Mutational analysis of an antibody Fv designed against LuxQ

The target was the response regulatory domain of the autoinducer 2 sensor kinase/phosphatase LuxQ from Vibrio parahaemolyticus serotype O3:K6: KVLLVEDNHTNAFILKAFCTKYKMQVDWAKDGLEAMEFLKDHSYDLILMDNQLPHLGGIETTKEIRQNLKLGTPIYACTADTAQETSDAFMEAGANYVLLKPIKENALHEAFVDFK

The starting Fv comprised heavy-chain (HC) and light-chain (LC) variable domains: VH: EVQLQESGPSLVKPSQTLSLTCSVTGDLIAVGYWSWIRKFPGNKLEYMGYIYVKGKTEYHPSLKSRISITRDTSKNQYYLQLNSVTTEDTATYYCARGSLEYWGQGTSVTVSS VL: DIVLTQSPATLSVTPGDSVSLSCRASQSVYEDLHWYQQKSHESPRLLIKYASQLLSGIPSRFSGSGSGTDFTLSINSVETEDFGMYFCQQSEEFPYTFGGGTKLEIK

The predicted pose of the binder on its target:
């Protein structure tokens, strides 16, 4: 079961379709606040975390998940930003992996294989 | 189980400040977002605003000059202050967790001389 | 602000009837539309989240459908405990807004 955190409806639809193709159940949160609400009430095997989110950005949401919810659920950050600083910030916040956008199906598949 | 309970005065005079407390058990208010909603006579509901991470807030634009939502995470409580009330602020006030699955029982507030 | 228009304002029905309540948004809210029931002297009760997701503990005679601007709450074979007010609410864009409500009453 996957929690997809993505504010763009088109991107979320595409990523949801990829996840469904691999028989993953997907819940979609449109920002970090919704993500935190889902995580209070549900358990997930993987979190796909977009970088730029309204209200609570992806890096800050990652910190909240680790520090306040104290969850160890794998977090794969998804960002269009190629800067090393962004990747480092996600990893420092507690993410497990960083995927560069646009996320291609084969990259997502390889990430799911490594997830196990 | 998550429970929310409003408390505060049931009668407030015009021009005064309405102050309400929401006490939360079964969840931590430091996490997520926490709302105030009111229901006017005539069954009209208004989402007043919410408070979230680090005390950040979002307020309904029509209330922005008069509303303050604050919290005390050590008491697991958050608060509504509405300044300069008029009779048009007479309503039942609810606190609710952000997803609005969990609501308090509501508290009836009348603004009258 | 996104305006939610609920129709009809009042539905008078006999227990056992099936009904549909409409909620229309002034602009797309995608699937970020939720349905609540409120009985006299009670807090609102969330029935359906995200247009079609029935909450645990809500009878299966309730269902929701729609996306974008047009949404429907359906009650299959209304029971006496179903009478009361029904509100839709959008969470796509702040300020979040509620519809004006539909009163479901006994004929």
């Amino acid at each position: 079961k996957v929690l997809l955190v993505e504010d763009n409806h088109t991107n979320a639809f595409i990523l949801k379709a990829f996840c469904t193709k691999y028989k993953m159940q997907v819940d979609w949160a449109k920002d970090g606040l919704e993500a935190m609400e889902f995580l209070k009430d549900h358990s997930y095997d993987l979190i796909l975390m977009d970088n730029q989110l309204p209200h609570l950005g992806g890096i800050e949401t990652t910190k909240e998940i680790r520090q306040n919810l104290k969850l160890g659920t794998p977090i794969y950050a998804c960002t269009a930003d190629t800067a090393q600083e962004t990747s480092d910030a996600f990893m420092e916040a507690g993410a497990n992996y960083v995927l560069l956008k646009p996320i291609k199906e084969n990259a997502l598949h390889e990430a799911f294989v490594d997830f196990k | 189980e998550v429970q929310l309970q409003e408390s505060g005065p049931s009668l407030v005079k015009p021009s005064q400040t309405l102050s309400l407390t929401c006490s939360v058990t079964g969840d931590l208010i430091a996490v997520g977002y926490w709302s105030w909603i009111r229901k006017f006579p005539g069954n009209k509901l208004e989402y007043m605003g919410y408070i979230y991470v680090k005390g950040k807030t979002e307020y309904h634009p029509s209330l922005k000059s008069r509303i303050s939502i604050t919290r005390d995470t050590s008491k697991n409580q958050y608060y509504l202050q509405l300044n300069s009330v008029t009779t048009e602020d007479t309503a039942t006030y609810y606190c609710a967790r952000g997803s609005l699955e969990y609501w308090g029982q509501g508290t009836s507030v009348t603004v009258s001389s | 602000d996104i305006v939610l228009t609920q129709s009809p304002a009042t539905l008078s029905v006999t227990p056992g009837d099936s009904v549909s309540l409409s909620c229309r948004a002034s602009q797309s809210v995608y699937e970020d539309l939720h349905w609540y029931q409120q009985k006299s002297h009670e807090s609102p009760r969330l029935l359906i989240k995200y247009a079609s997701q029935l909450l645990s503990g809500i009878p299966s005679r309730f269902s929701g459908s729609g996306s974008g601007t047009d949404f429907t709450l359906s009650i299959n074979s209304v029971e006496t405990e179903d009478f009361g007010m029904y509100f839709c609410q959008q969470s796509e864009e702040f300020p979040y807004t509620f519809g004006g409500g539909t009163k479901l009453e006994i004929k």

The site centred on a target helix bearing hydrophobic Leu33 and Phe38, acidic Glu34, Glu37 and Asp41, and basic Lys40. Target His9 and Lys30 faced the LC, while His55, Leu56, Glu60, Glu64, Asn68 and Leu69 faced the HC. Numbering is sequential along each chain, and antibody residues are marked HC or LC.

All structures and affinity outcomes were computed predictions, and none was checked by experiment. Each variant was built on and compared with the template, the best design up to that point.

(1) Together, HC Y33V, HC Y50N and LC Y50E sharply decreased predicted affinity. In the template, HC Tyr33 lay against target Leu33 and Glu37, HC Tyr50 touched Leu33 and hydrogen-bonded to His55, and LC Tyr50 touched Phe38 and hydrogen-bonded to Glu34. The variant could not be placed reliably. Losing three rings and adding an acid near Glu34 may all have contributed.

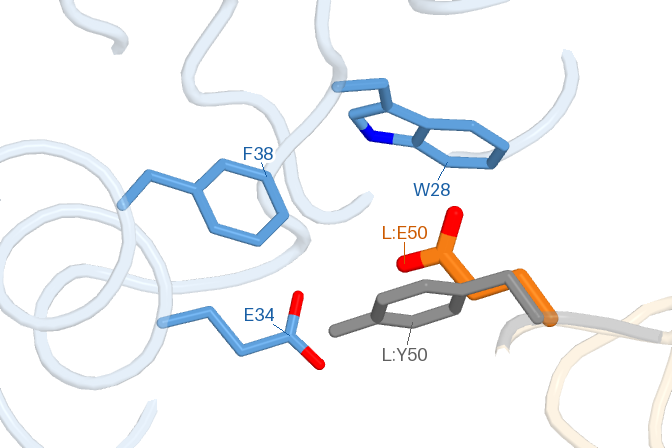
LC Y50E is overlaid on the template's pose near target Trp28, Glu34 and Phe38, with the old side chain gray, the new one orange and target residues blue. In every panel, a dashed line is a polar contact in that particular model; the text follows the consensus of the predictions, so the two can differ.

(2) HC V31I left predicted affinity about the same and was not retained. Both residues at this CDR-H1 position rested against target Lys40, Asn68 and Leu69 and hydrogen-bonded to Lys40 through their backbone. The extra carbon apparently fitted without finding a new partner.

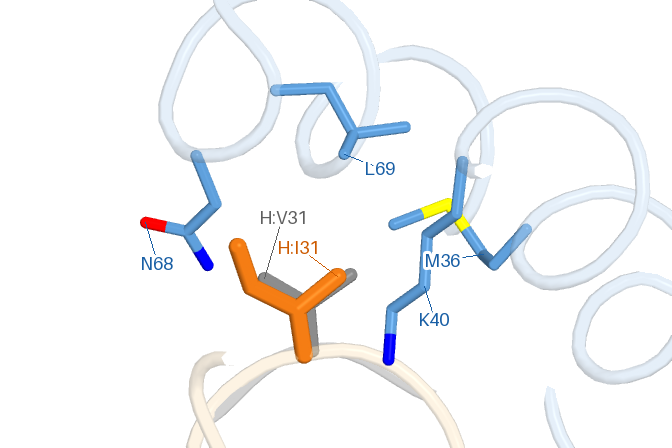
HC V31I is shown with target Met36, Lys40, Asn68 and Leu69.

(3) With HC W34F, predicted affinity was essentially unchanged, and the template stayed. Either ring in CDR-H1 only grazed target Lys40, suggesting that the interface depended little on which was present.

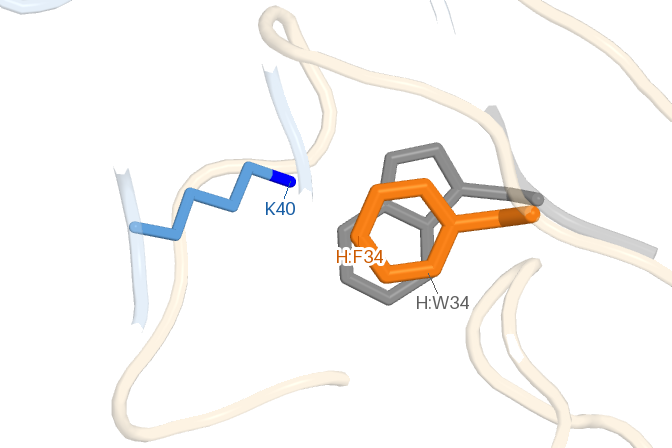
HC W34F is shown beside target Lys40.

(4) HC Y33R was expected to reduce affinity greatly. It removed the CDR-H1 ring that covered target Leu33 and Glu37, and no dependable binding mode emerged. Although arginine could in principle pair with the nearby acids, its flexible, charged side chain seemed a poor substitute for an aromatic surface.

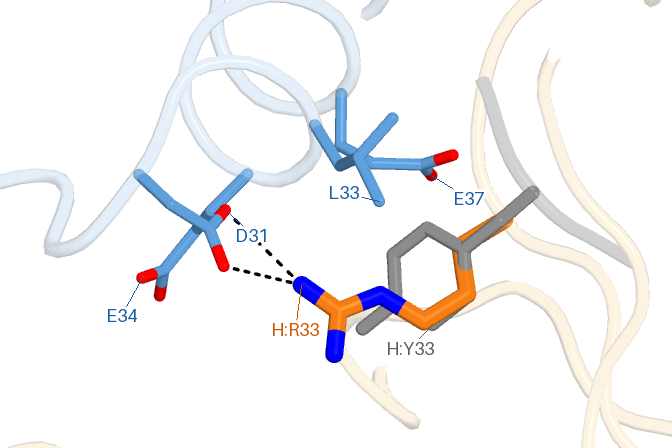
HC Y33R appears with target Asp31, Leu33, Glu34 and Glu37.

(5) Predicted affinity decreased steeply with LC Y30S. The CDR-L1 tyrosine had leaned on target His9, and the variant's position was uncertain. Serine was probably too short to preserve that contact.

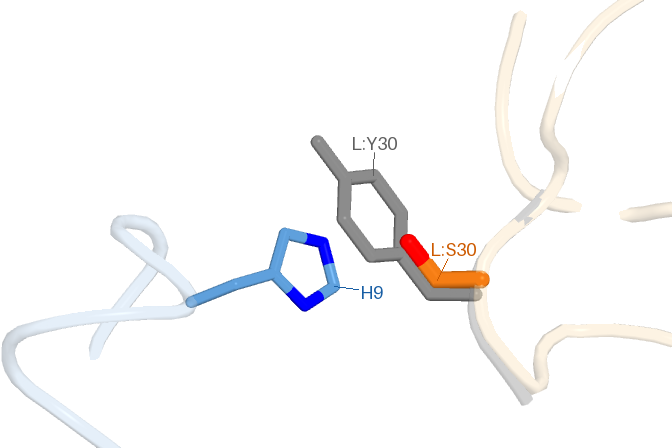
LC Y30S is overlaid on the template's pose beside target His9.

(6) LC S91I decreased predicted affinity. The backbone of this CDR-L3 serine had hydrogen-bonded to target Lys30. Isoleucine has the same backbone groups, so its branched side chain may have crowded the site, but the modelled complex was too uncertain to confirm this.

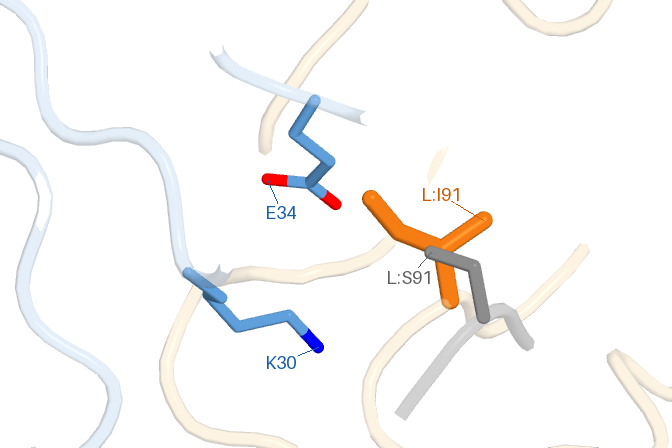
LC S91I is shown with target Lys30 and Glu34.

(7) HC R97E caused a large decrease in predicted affinity. The CDR-H3 arginine had formed salt bridges with target Glu37 and Asp41, despite lying near Lys40. No reliable complex was obtained. Repulsion from the two acids likely outweighed any attraction between the new glutamate and the lysine.

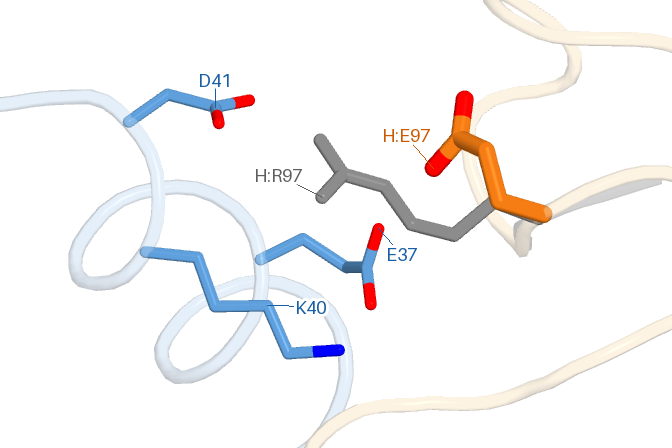
HC R97E is overlaid on the template's pose near target Glu37, Lys40 and Asp41.

(8) The combination of HC Y52T, HC R97K and LC Y30H was expected to reduce affinity severely. It removed the CDR-H2 ring lying against target Leu33 and His55, shortened the cation paired with Glu37 and Asp41, and shrank the ring beside His9. The variant had no well-defined placement, and the loss could not be assigned to any one mutation.

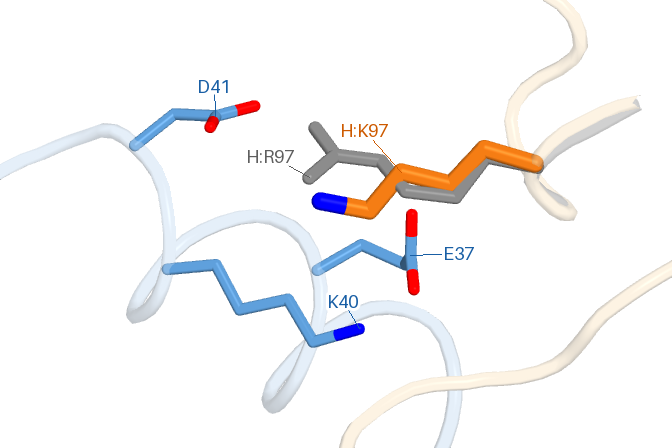
HC R97K is overlaid on the template's pose near target Glu37, Lys40 and Asp41.

(9) For HC L28R, HC Y52F and LC K49R, predicted affinity decreased greatly. HC Leu28 and the framework residue LC Lys49 had only brushed target Lys40 and His42, respectively, whereas HC Tyr52 sat against Leu33 and His55. The new contacts were unresolved. Positive charge near Lys40, loss of the tyrosine hydroxyl and a bulkier framework residue were all possible causes.

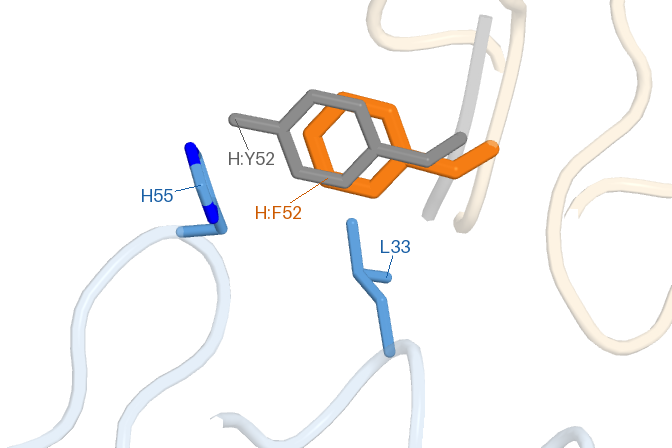
HC Y52F appears with target Leu33 and His55.

(10) With HC V31I, HC K56R and HC E101K, predicted affinity increased greatly, and this variant became the template. HC Ile31 kept the valine's contacts, and HC Arg56 in CDR-H2 preserved the salt bridge to target Glu60. In CDR-H3, HC Lys101 made only marginal contact with target Asp41 but replaced an acid that had been close to it. Nearby, HC Ser99 gained packing and a hydrogen bond with Glu37, and HC Arg97 settled against Lys40. Since HC V31I alone had been neutral, relief of charge repulsion was a plausible explanation, although neither HC E101K nor HC K56R was tested separately.

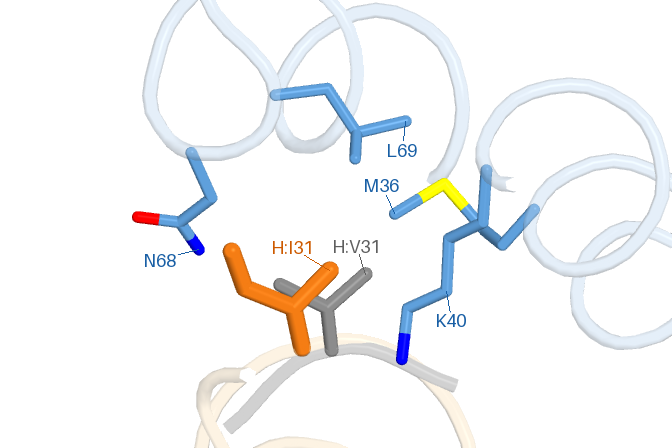
HC V31I is shown among target Met36, Lys40, Asn68 and Leu69.

(11) HC Y33N was expected to reduce affinity substantially. Asparagine scarcely reached target Leu33 and Glu37, which the tyrosine had covered, and HC Arg97 lost its packing against Lys40. Taken with variant 4, this suggested a need for a broad ring that neither a small amide nor a long cation could meet.

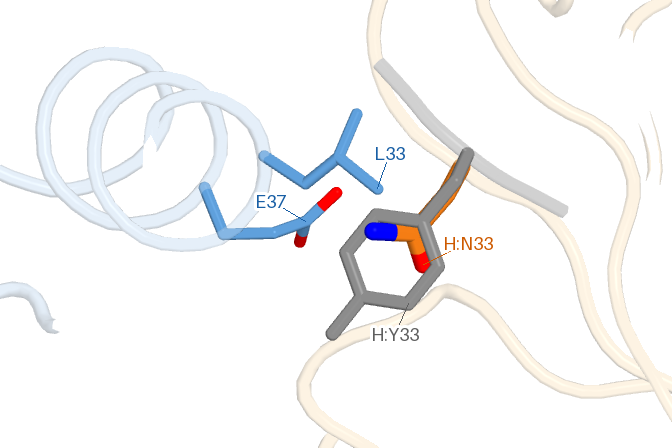
HC Y33N is shown with target Leu33 and Glu37.

(12) Combining HC I31D, HC S99Y and LC Y30F sharply decreased predicted affinity. The Fv's orientation became uncertain, and the effects were inseparable. Aspartate put a charge where isoleucine had nestled against target Lys40, Asn68 and Leu69. Tyrosine may have been too large to replace the serine hydrogen-bonded to Glu37, and phenylalanine removed a hydroxyl from the ring beside His9.

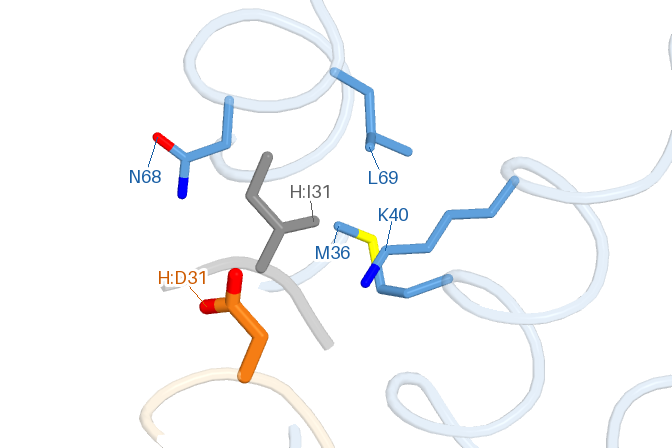
HC I31D appears with target Met36, Lys40, Asn68 and Leu69.

(13) HC L28D, HC G32D and LC S91Y together brought a large decrease in predicted affinity. The original residues had made only glancing contacts: HC Leu28 with target Lys40, HC Gly32 with Met36 and Lys40, and LC Ser91, in this template, with Lys30 and Glu34. These contacts did not explain the loss, and no trustworthy complex emerged. Crowding or altered loop shape may have been responsible.

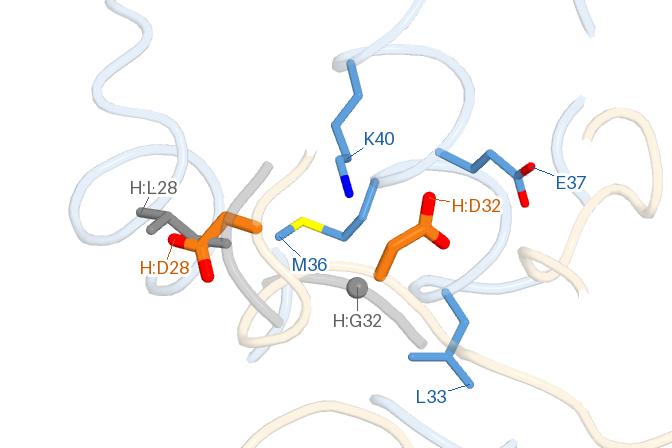
HC G32D and HC L28D are shown with target Leu33, Met36, Glu37 and Lys40.

(14) The set HC Y33R, HC R56N and HC Y102H was expected to reduce affinity strongly. HC Arg33 still touched target Leu33 and paired with target Asp31, but the packing against Glu37 was gone. HC Asn56 lost the salt bridge to Glu60, while HC His102 turned a faint contact with Asp41 into a hydrogen bond. The Fv shifted, gaining polar contacts with His9, Glu34 and Glu37 but losing the packing of HC Ile31 against Lys40 and Leu69 and of HC Tyr50 against Leu33. The new polar interactions apparently did not compensate for the disrupted fit.

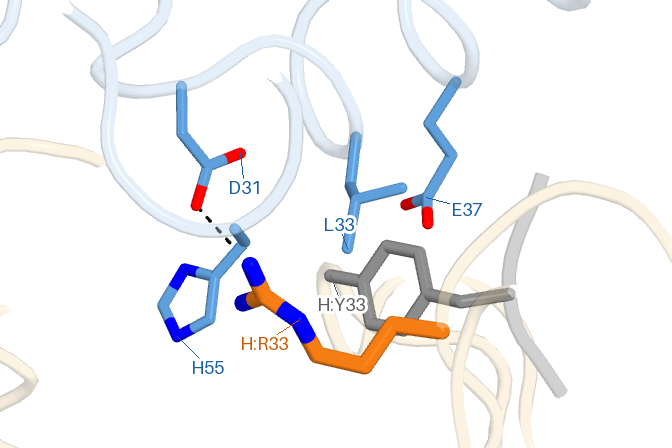
HC Y33R is shown with target Asp31, Leu33, Glu37 and His55.

(15) LC D32R increased predicted affinity and was carried into the template. The CDR-L1 aspartate had formed a salt bridge with target Lys30, although in the starting model it also lay near the like-charged Glu34. Arginine paired with Glu34 instead, lay along Trp28, Lys30 and Glu34, and hydrogen-bonded to the Trp28 backbone. Lys30 gained a hydrogen bond from LC Tyr96. The benefit probably came from exchanging one salt bridge for another while adding packing and hydrogen bonds.

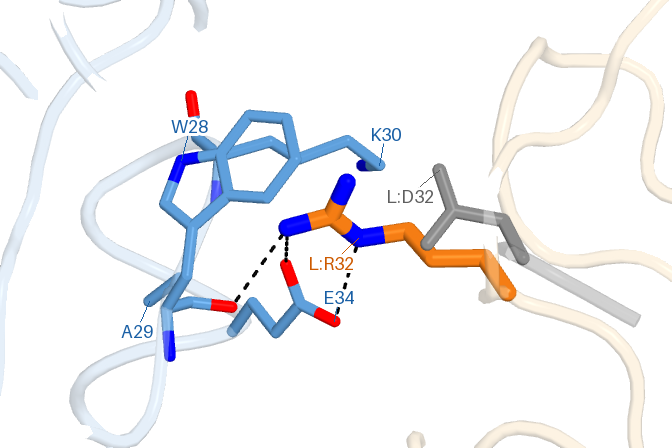
LC D32R appears with target Trp28, Ala29, Lys30 and Glu34.

(16) When HC D27N, HC R97K and LC Y96F were combined, predicted affinity decreased steeply. HC Asn27 lost the salt bridge to target Lys40, and LC Phe96 lost the hydrogen bond to Lys30. HC Lys97 no longer paired with Glu37 or Asp41 but remained near the like-charged Lys40. HC Ile31 also disengaged from Lys40 and Leu69, though HC Glu58 gained a hydrogen bond to His55. Each seemingly conservative mutation thus removed a polar interaction, but their individual costs were unknown.

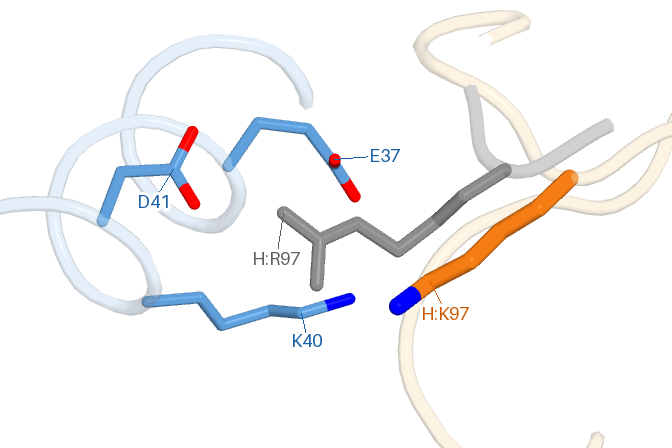
HC R97K is shown with target Glu37, Lys40 and Asp41.

(17) HC K54E, HC S99N and LC L55V had little net effect on predicted affinity and were not kept. HC Glu54 placed a like charge near target Glu60, which the lysine had hardly touched. HC Asn99 stayed against Glu37 but traded hydrogen bonding there for a bond to Asp41, and LC position 55 had no stable target contact with either residue. HC Arg97 lost its packing against Glu37, and HC Lys101 lost the salt bridge to Asp41 that it made in this template. These changes may have been minor or offsetting.

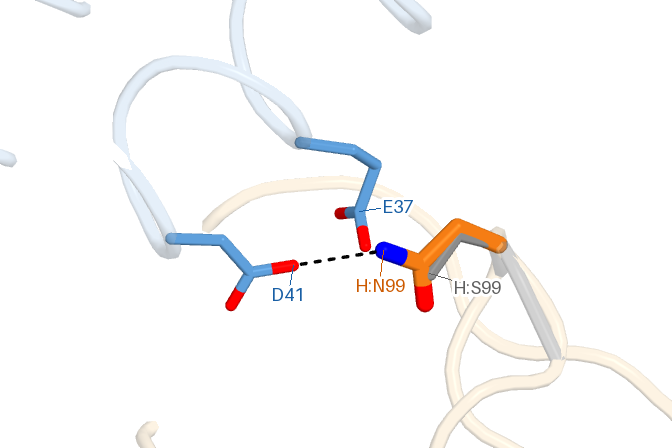
HC S99N is shown with target Glu37 and Asp41.

The best design overall was variant 15, whose mutations HC V31I, HC K56R, HC E101K and LC D32R were together expected to enhance affinity greatly over the start: VH: EVQLQESGPSLVKPSQTLSLTCSVTGDLIAIGYWSWIRKFPGNKLEYMGYIYVKGRTEYHPSLKSRISITRDTSKNQYYLQLNSVTTEDTATYYCARGSLKYWGQGTSVTVSS VL: DIVLTQSPATLSVTPGDSVSLSCRASQSVYERLHWYQQKSHESPRLLIKYASQLLSGIPSRFSGSGSGTDFTLSINSVETEDFGMYFCQQSEEFPYTFGGGTKLEIK

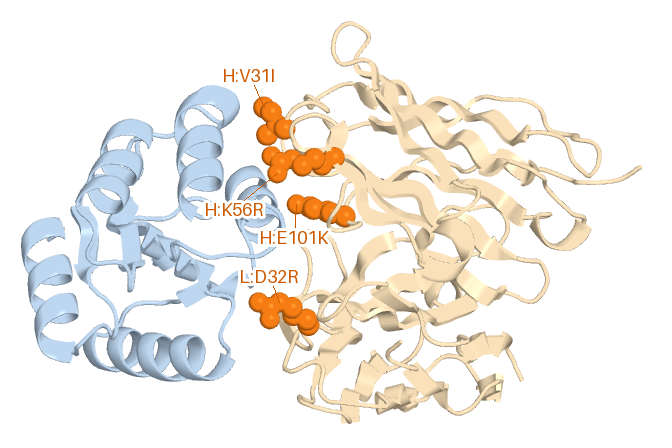
The final complex is shown with the target pale blue, the Fv pale orange and side chains that differ from the start as orange spheres.

The predictions favored positive charge opposite the target's acids. In the confidently modelled final complex, HC Arg97 paired with Glu37 and Asp41, HC Lys101 with Asp41, HC Arg56 with Glu60, and LC Arg32 with Glu34. Single mutations supported the arginines at HC 97 and LC 32, whereas HC 56 and HC 101 were changed only in combinations. Target Lys40 was met by the acidic HC Asp27 and by a branched hydrophobic residue at HC 31, where valine and isoleucine served about equally.

The predictions also favored aromatic packing, most clearly HC Tyr33 against target Leu33 and Glu37 and LC Tyr30 against His9. HC Tyr50, HC Tyr52 and LC Tyr50 extended this cover over Leu33, His55 and Phe38, while HC Ser99 and LC Tyr96 supplied hydrogen bonds to Glu37 and Lys30, respectively. The changes to avoid, on this computed evidence, were replacing the contact rings with small or charged residues, placing acids opposite Glu37 and Asp41, and adding bulk at LC 91. Positive charge was favored where it reached an acid while leaving the aromatic packing intact.